The starting design is a 78-residue minibinder that lays its first strand along a strand of the aspartate carbamoyltransferase regulatory chain from Methanocella arvoryzae.

Target sequence: MTGKRELRVKPIVNGTVIDHITSGQSLNVLKILGINAASRYVVSVLMNVPSGEMKGKDVVKIENRELDPEELDSIALIAPRATINIIRNYEVVGKHRVDPPREVSGLVRCGNPNCISNTNEPVTSRFTVERTGDDIQLRCSYCEYVIDQEIADHLL

Starting binder: NEPNATKIVIVLLGYYLSPEILKKALKNLRRVRKTIKKALIVFLGMDVPEDEVLKKYEVKKVKSEAELQEEVKKYLSQ

Folding the sequences together gives this model.
């Protein structure tokens, strides 16, 4: 039998499944989504899931919330192969591979300590997103500082 | 009381888990515990030694999917 039984924390009747998250990034995905103790969701996170084509992956399941796929494209900054699945009545009714936005604001801290966005709260961070395939780098709109590795370490 | 508390279940799969991946995962789970105190954090596997961090952050160790489902049911019913 080649059918593989996927570990299920809890069956999801309706909601969103974020699949193919780069291994180790799922908790940073929660941060990008703004999910914290005050959120009113039931969320399941599966870490170190076997993947036949990857060296492992993470999966996030959010119950009873259909997230707009374009709202989730910022996830591509740290999980460029991630896919968003909308579930209704236990079935996938929509699927979207994340597509990095062209610009991000207020999500990433500039790595230049002298950047105007690091000096007071009235100036929101802003970056142009530059990509080549799955490689993503962020160029600061104010000082041109480039973040090209470990983008998750710069999340606000 | 926590009337708006989020329910988060985090499962680390411990089969074929390298020590490097485990160490990184434990660091991230510690961060989550500091910010989301009521999360259920479960390690499912048999091949990784228990360590001080697992006990410190109340990570539950289960060895089967059946045990995992029991823990999840208890947590979600609260």

The structures here are predictions, and each effect on binding is computed from the modelled interface rather than measured.

Binder K7, V9, V11 and L13 pair through their backbones with the target stretch from Y41 to M47. The binder's first helix rests on target L27 and N28, its third helix meets the target loop from R5 to K10, and its T6 hydrogen-bonds to the target loop around A37. Each mutant is built on the best binder so far, the template.

With E2D, N4D, A5K and L44V, predicted binding outperforms the starting design's. In the binder's N-terminal loop, D4 gives up packing against target R40, while D2 and K5 only graze the target. V44, in the second strand, stays on target L7. Elsewhere, binder R31 gains a salt bridge to target D153, so the benefit may be indirect. All four mutations carry forward.

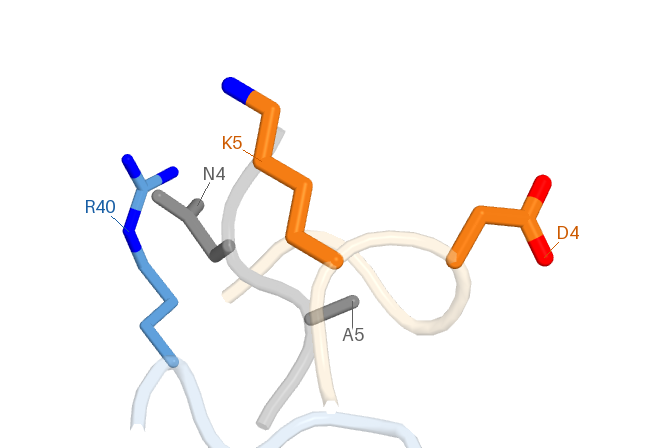
N4D and A5K near target R40, with the old binder laid onto the new pose, old side chains gray, new ones orange and target residues blue. Here and below, any dashes link polar atoms that lie close in one sampled model; a bond that most other predictions lack is treated as absent in the text.

The D2Q, V9M, L12M and Q69W mutant, set against the template, is predicted to be a weaker binder. On the pairing strand, M9 reaches target V9 and M12 stays on target M47, while W69 in the third helix covers target L7 to V9. Binder Q2 is free. Binder I10 loses target V45 and binder T6 loses its packing, suggesting that the added bulk disturbs the existing fit.

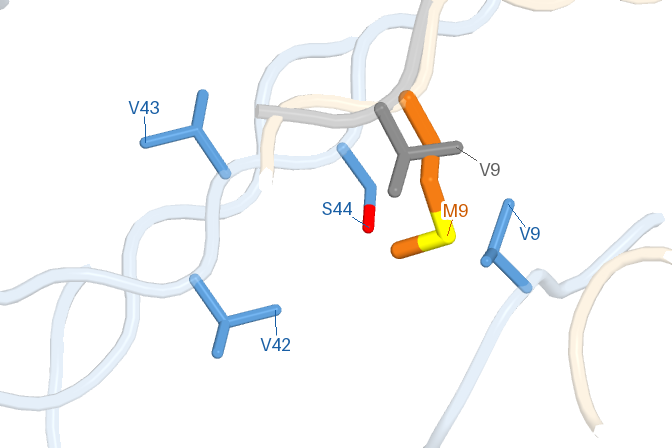
V9M with target V9, V42, V43 and S44.

Combining P3L, A25G, R31V and V32W yields a binder expected to grip far less firmly than the template. Valine cannot replace the arginine's hydrogen bond to target N28 or its salt bridge to target D153, and glycine may loosen the same binder helix. Binder W32 keeps the old valine's partners, and L3 adds packing on target A37 and A38, apparently too little to compensate.

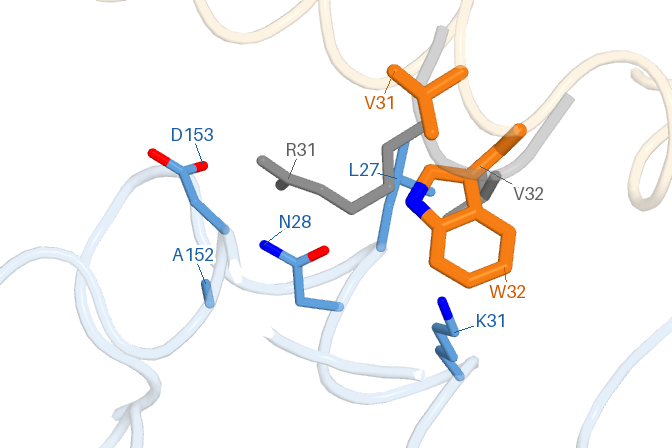
V32W and R31V with target L27, N28, K31, A152 and D153.

Under N1V, T6Q, T35Q and I36Y, computed affinity moves sharply downward. In the template, binder T6 hydrogen-bonds to the backbone of target A37 and S39, and binder I36 leans on target L30. Larger side chains may fit poorly at these loop positions, but the mutant cannot be placed reliably, so its contacts offer no explanation.

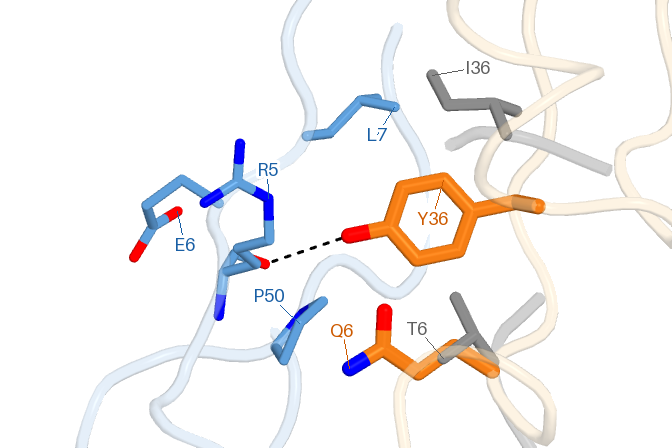
T6Q and I36Y, with the old binder laid onto the new pose and target R5, E6, L7 and P50 drawn.

With T6F, V11E, Y15N and N28Q, modelled binding falls far short of the template's. Binder F6 still lies against the target loop but has no hydroxyl to bond to it. Binder N15 trades target R5 and N48 for T2 to K4, and binder Q28 bonds to the backbone around target G24. E11 keeps its strand pairing, though binder L13 loses its own. The cost cannot be assigned to one mutation.

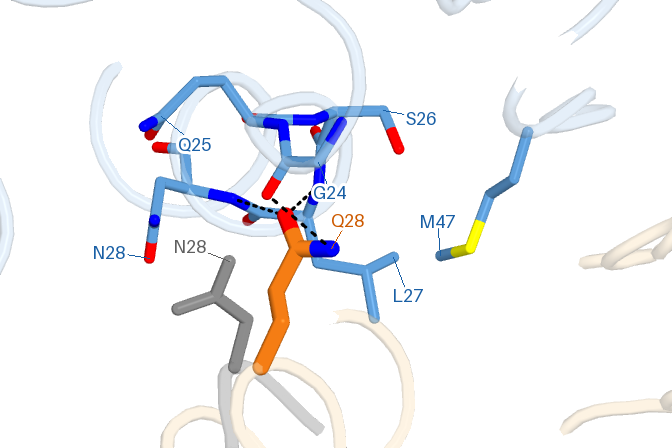
N28Q with target G24 to N28 and M47.

The P3K, T6S, V11E and Y15D mutant is predicted to be about equivalent to the template, which is retained. Serine preserves the threonine's hydrogen bonds to target A37 and S39, and binder K3 makes no lasting contact. Binder E11 and L13 both lose their backbone bonds to target M47, but binder D15 forms a salt bridge with target R5, which may offset the fraying.

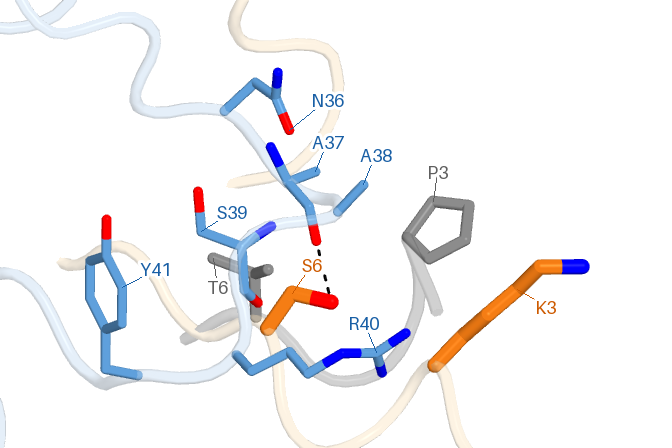
T6S and P3K beside the target loop from N36 to Y41.

Together, N1Y, V11S, Y15E and N28Q give a much looser predicted grip. The small, polar S11 keeps the strand pairing but loses valine's hydrophobic contact with target L46, and binder E15 lets go of target R5 and N48. Binder Q28 drops the bond to target G24, and T6 loses much of its hold. Binder Y1 does pick up target N36, seemingly a poor exchange.

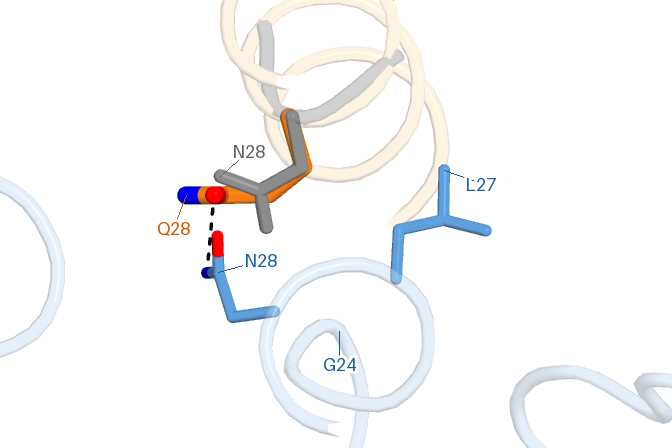
N28Q with target G24, L27 and N28.

Under I8F, V9Y, I21Q and K27Y, predicted affinity drops steeply. The new rings on the binder strand both find partners, F8 on target L30, I35 and V43, and Y9 on target V42 and S44. In the first helix, however, Q21 comes off target S23, and the uncharged Y27 forfeits a salt bridge to target D153. Those losses, or crowding by the rings, could be responsible.

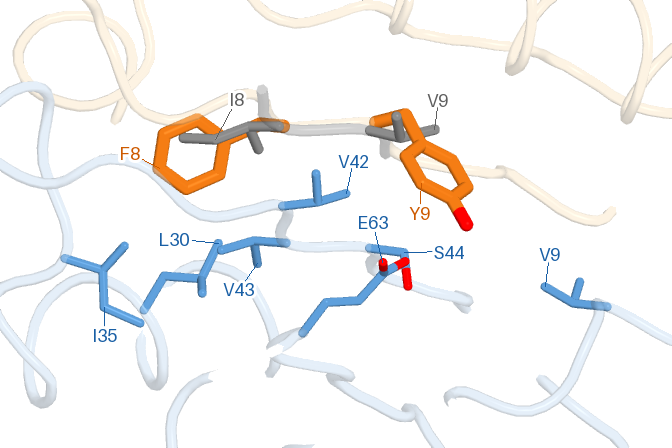
V9Y and I8F with target L30, I35 and V42 to S44.

The Y15D, L17K, L68I and Q69E mutant underperforms the template by a wide margin in computed binding. In the third helix, I68 and E69 close in on target L7. In the loop after the pairing strand, D15 no longer lies against target R5, and K17 loses leucine's contact with target N48. The whole binder shifts, making any single cause hard to separate.

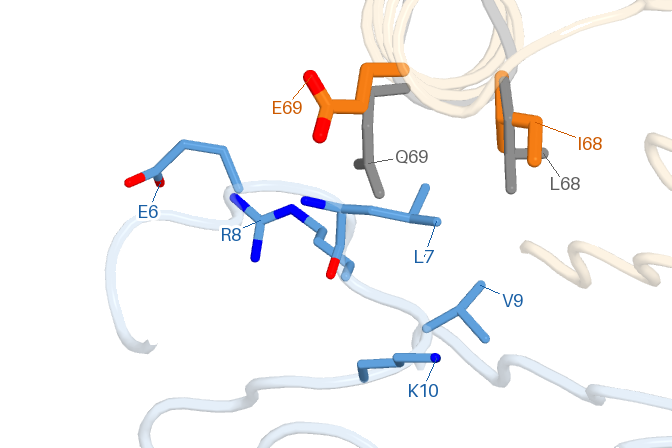
Q69E and L68I along target E6 to K10.

Set against the template, the L12Y and N28G mutant is a weaker predicted binder. Tyrosine takes over leucine's contact with target M47. Glycine removes the side chain that bonded to target G24 and N28 and rested on target L27, and it may also make the first helix less stable. Binder T6 loses contacts as well.

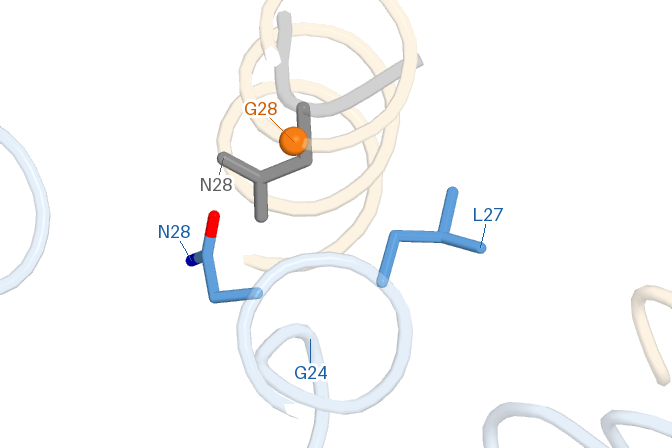
N28G opposite target G24, L27 and N28.

L12Y, A25S, N28G and R33A yield a binder modelled to grip more firmly than the template. Binder Y12 and G28 behave as in the previous mutant, so the difference lies with A25S, R33A or both. S25 now sits against target M47, which alanine only brushed, plausibly seating the first helix better. Binder position 33 has no stable target contact before or after, so any effect there would be indirect. This becomes the template.

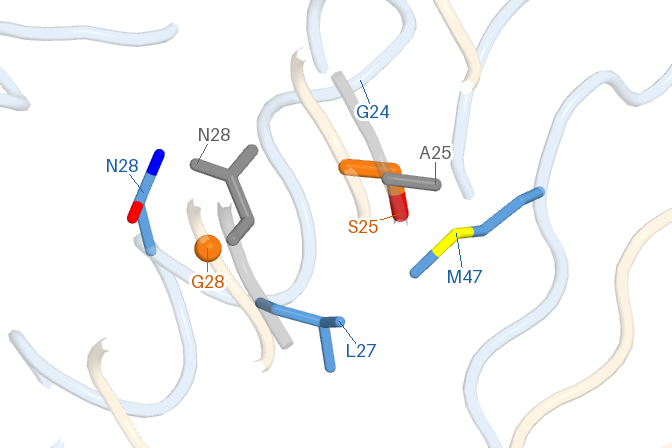
N28G and A25S with target G24, L27, N28 and M47.

With T6S, G28N, T35I and I36L, expected affinity falls a long way. Binder N28 recovers its bonds to target G24 and N28, and S6 adds one to target A37. Binder I35 and L36 settle on target K31 and N36, respectively. Yet the strand pairing frays at both ends, at binder K7 and L13, so these local gains may come at the expense of the overall fit.

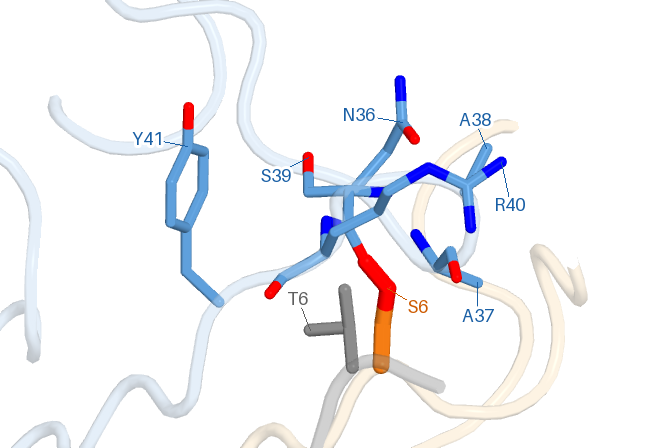
T6S with target N36 to Y41.

The T6S and L13N mutant slightly outperforms the template in predicted binding. At the end of the binder strand, N13 keeps leucine's backbone bonds and its packing on target L7 and N48. It loses target V49, but its amide adds a hydrogen bond to the backbone of target N48. That may be the gain, since S6 keeps only the bond to target S39, though neither mutation is tested alone. Both carry forward.

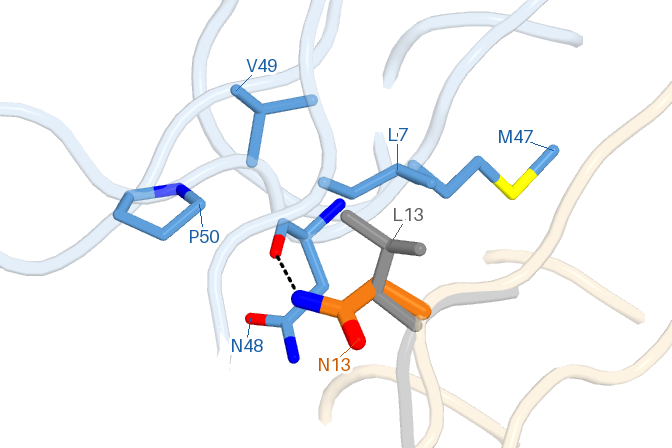
L13N with target L7 and M47 to P50.

The Y15D and Q69E mutant is computed to be an equivalent binder, and the template stays. Binder D15 maintains tyrosine's contacts with target R5 and N48 and adds a bond to the R5 backbone. Binder E69 slips off target K10 despite the complementary charge. The small gain and loss may cancel.

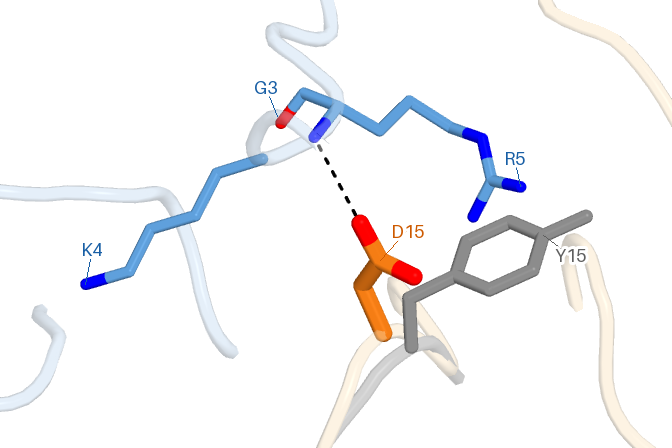
Y15D with target G3, K4 and R5.

Y16N, S25E, V32D and S64W produce a binder predicted to hold on far less firmly. Binder E25 still touches target M47 but brings its negative charge close to target D58, probably a repulsive arrangement. D32 loses valine's packing on target K31, and binder I10 comes away from target L27 and V45. Binder N16 remains marginal, while W64 reaches target M1.

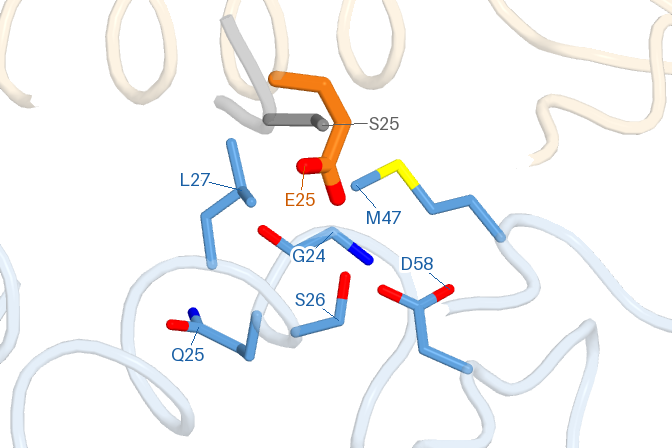
S25E with target G24 to L27, M47 and D58.

Under K7F and L29I, modelled affinity hardly moves, and neither is kept. Binder F7 adds packing on target V42 and a backbone bond to target Y41, while I29 replaces leucine against target L27. These contacts do not explain the absence of a gain.

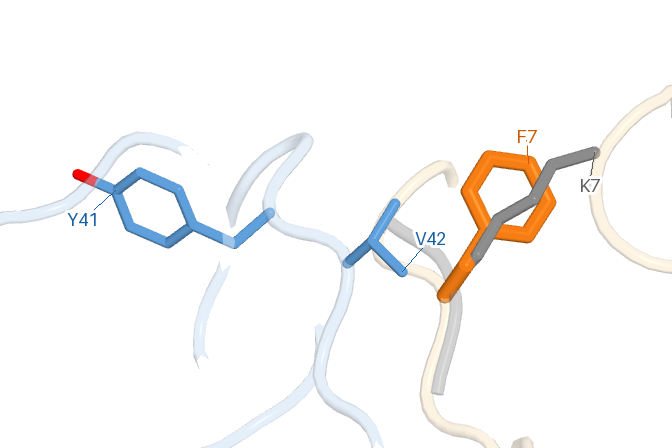
K7F with target Y41 and V42.

Predicted binding of the K24N and G28Y mutant parallels that of the template, which again stays. Binder Y28 spreads over target L27, N28 and A152, while N24 loses target G24. Binder R31 gives up its packing on target A152 and its salt bridge to target D153, so the ring may simply substitute for the arginine on this patch.

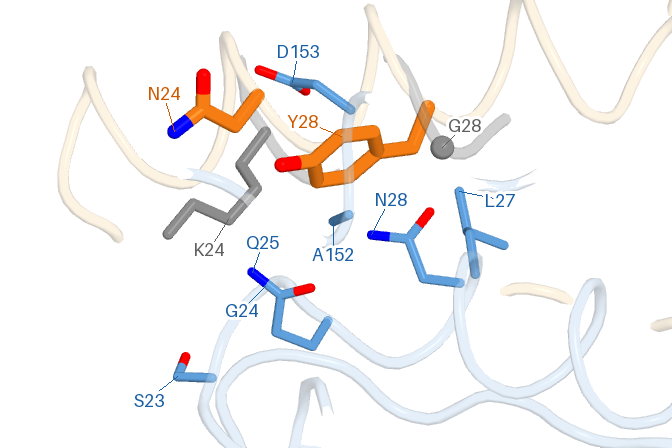
G28Y and K24N with target G24, L27, N28, A152 and D153.

The Y15F and Q69E mutant is expected to bind about as well as the template and is not adopted. Without the hydroxyl, binder F15 loses target R5 but keeps its backbone bond to target N48, and E69 again leaves target K10. Binder S6 draws closer to target S39 and R40, perhaps making up the difference.

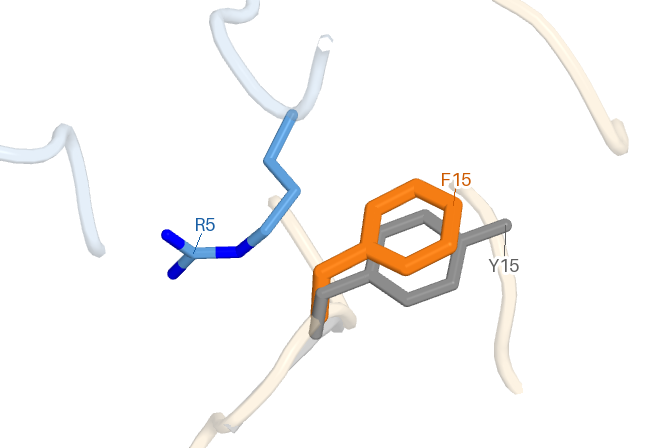
Y15F with target R5.

The best design overall is the template reached with T6S and L13N, which also carries E2D, N4D, A5K, L12Y, A25S, N28G, R33A and L44V. It is predicted to bind far better than the start, with a confidently modelled interface.

Final binder: NDPDKSKIVIVYNGYYLSPEILKKSLKGLRRVAKTIKKALIVFVGMDVPEDEVLKKYEVKKVKSEAELQEEVKKYLSQ

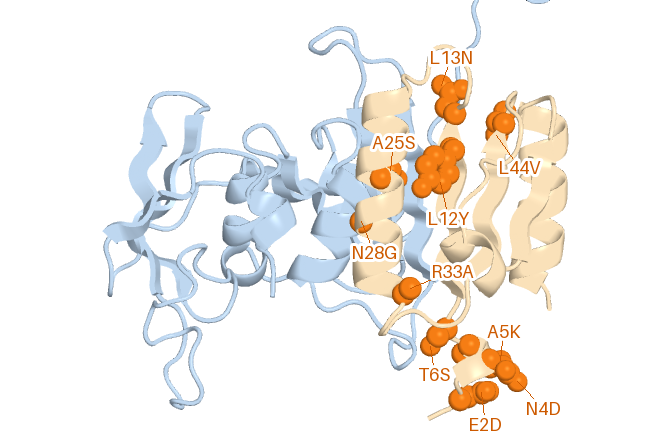
The final complex, with the target pale blue, the binder pale orange and side chains that differ from the start as orange spheres.

The predictions favor a binder that pairs a strand with target V43 to M47, here through binder positions 7, 9, 11 and 13. Compact hydrophobic residues suit positions 9 to 11, and both mutants that enlarge position 9 fare worse, albeit alongside other changes. At either end, the favored side chains can bond to the target backbone: serine or threonine at binder position 6 and, tentatively, asparagine at 13.

On the binder's first helix, the predictions favor a small, neutral residue at 25 against target M47, hydrophobic residues at 29 and 32 against target L27 and K31, and positive charges at 27 and 31 facing target D153. Glycine at binder position 28 comes out ahead only in company with A25S and R33A. Binder positions 7, 15 and 69 tolerate some variety.

The changes to avoid, inferred from mutants with several mutations each, are an acid near target D58, a large side chain at binder position 6, and removal of the basic residues facing target D153. Added contacts often come with losses elsewhere, so the predictions favor keeping the strand and its neighbouring helix seated together over simply covering more of the target.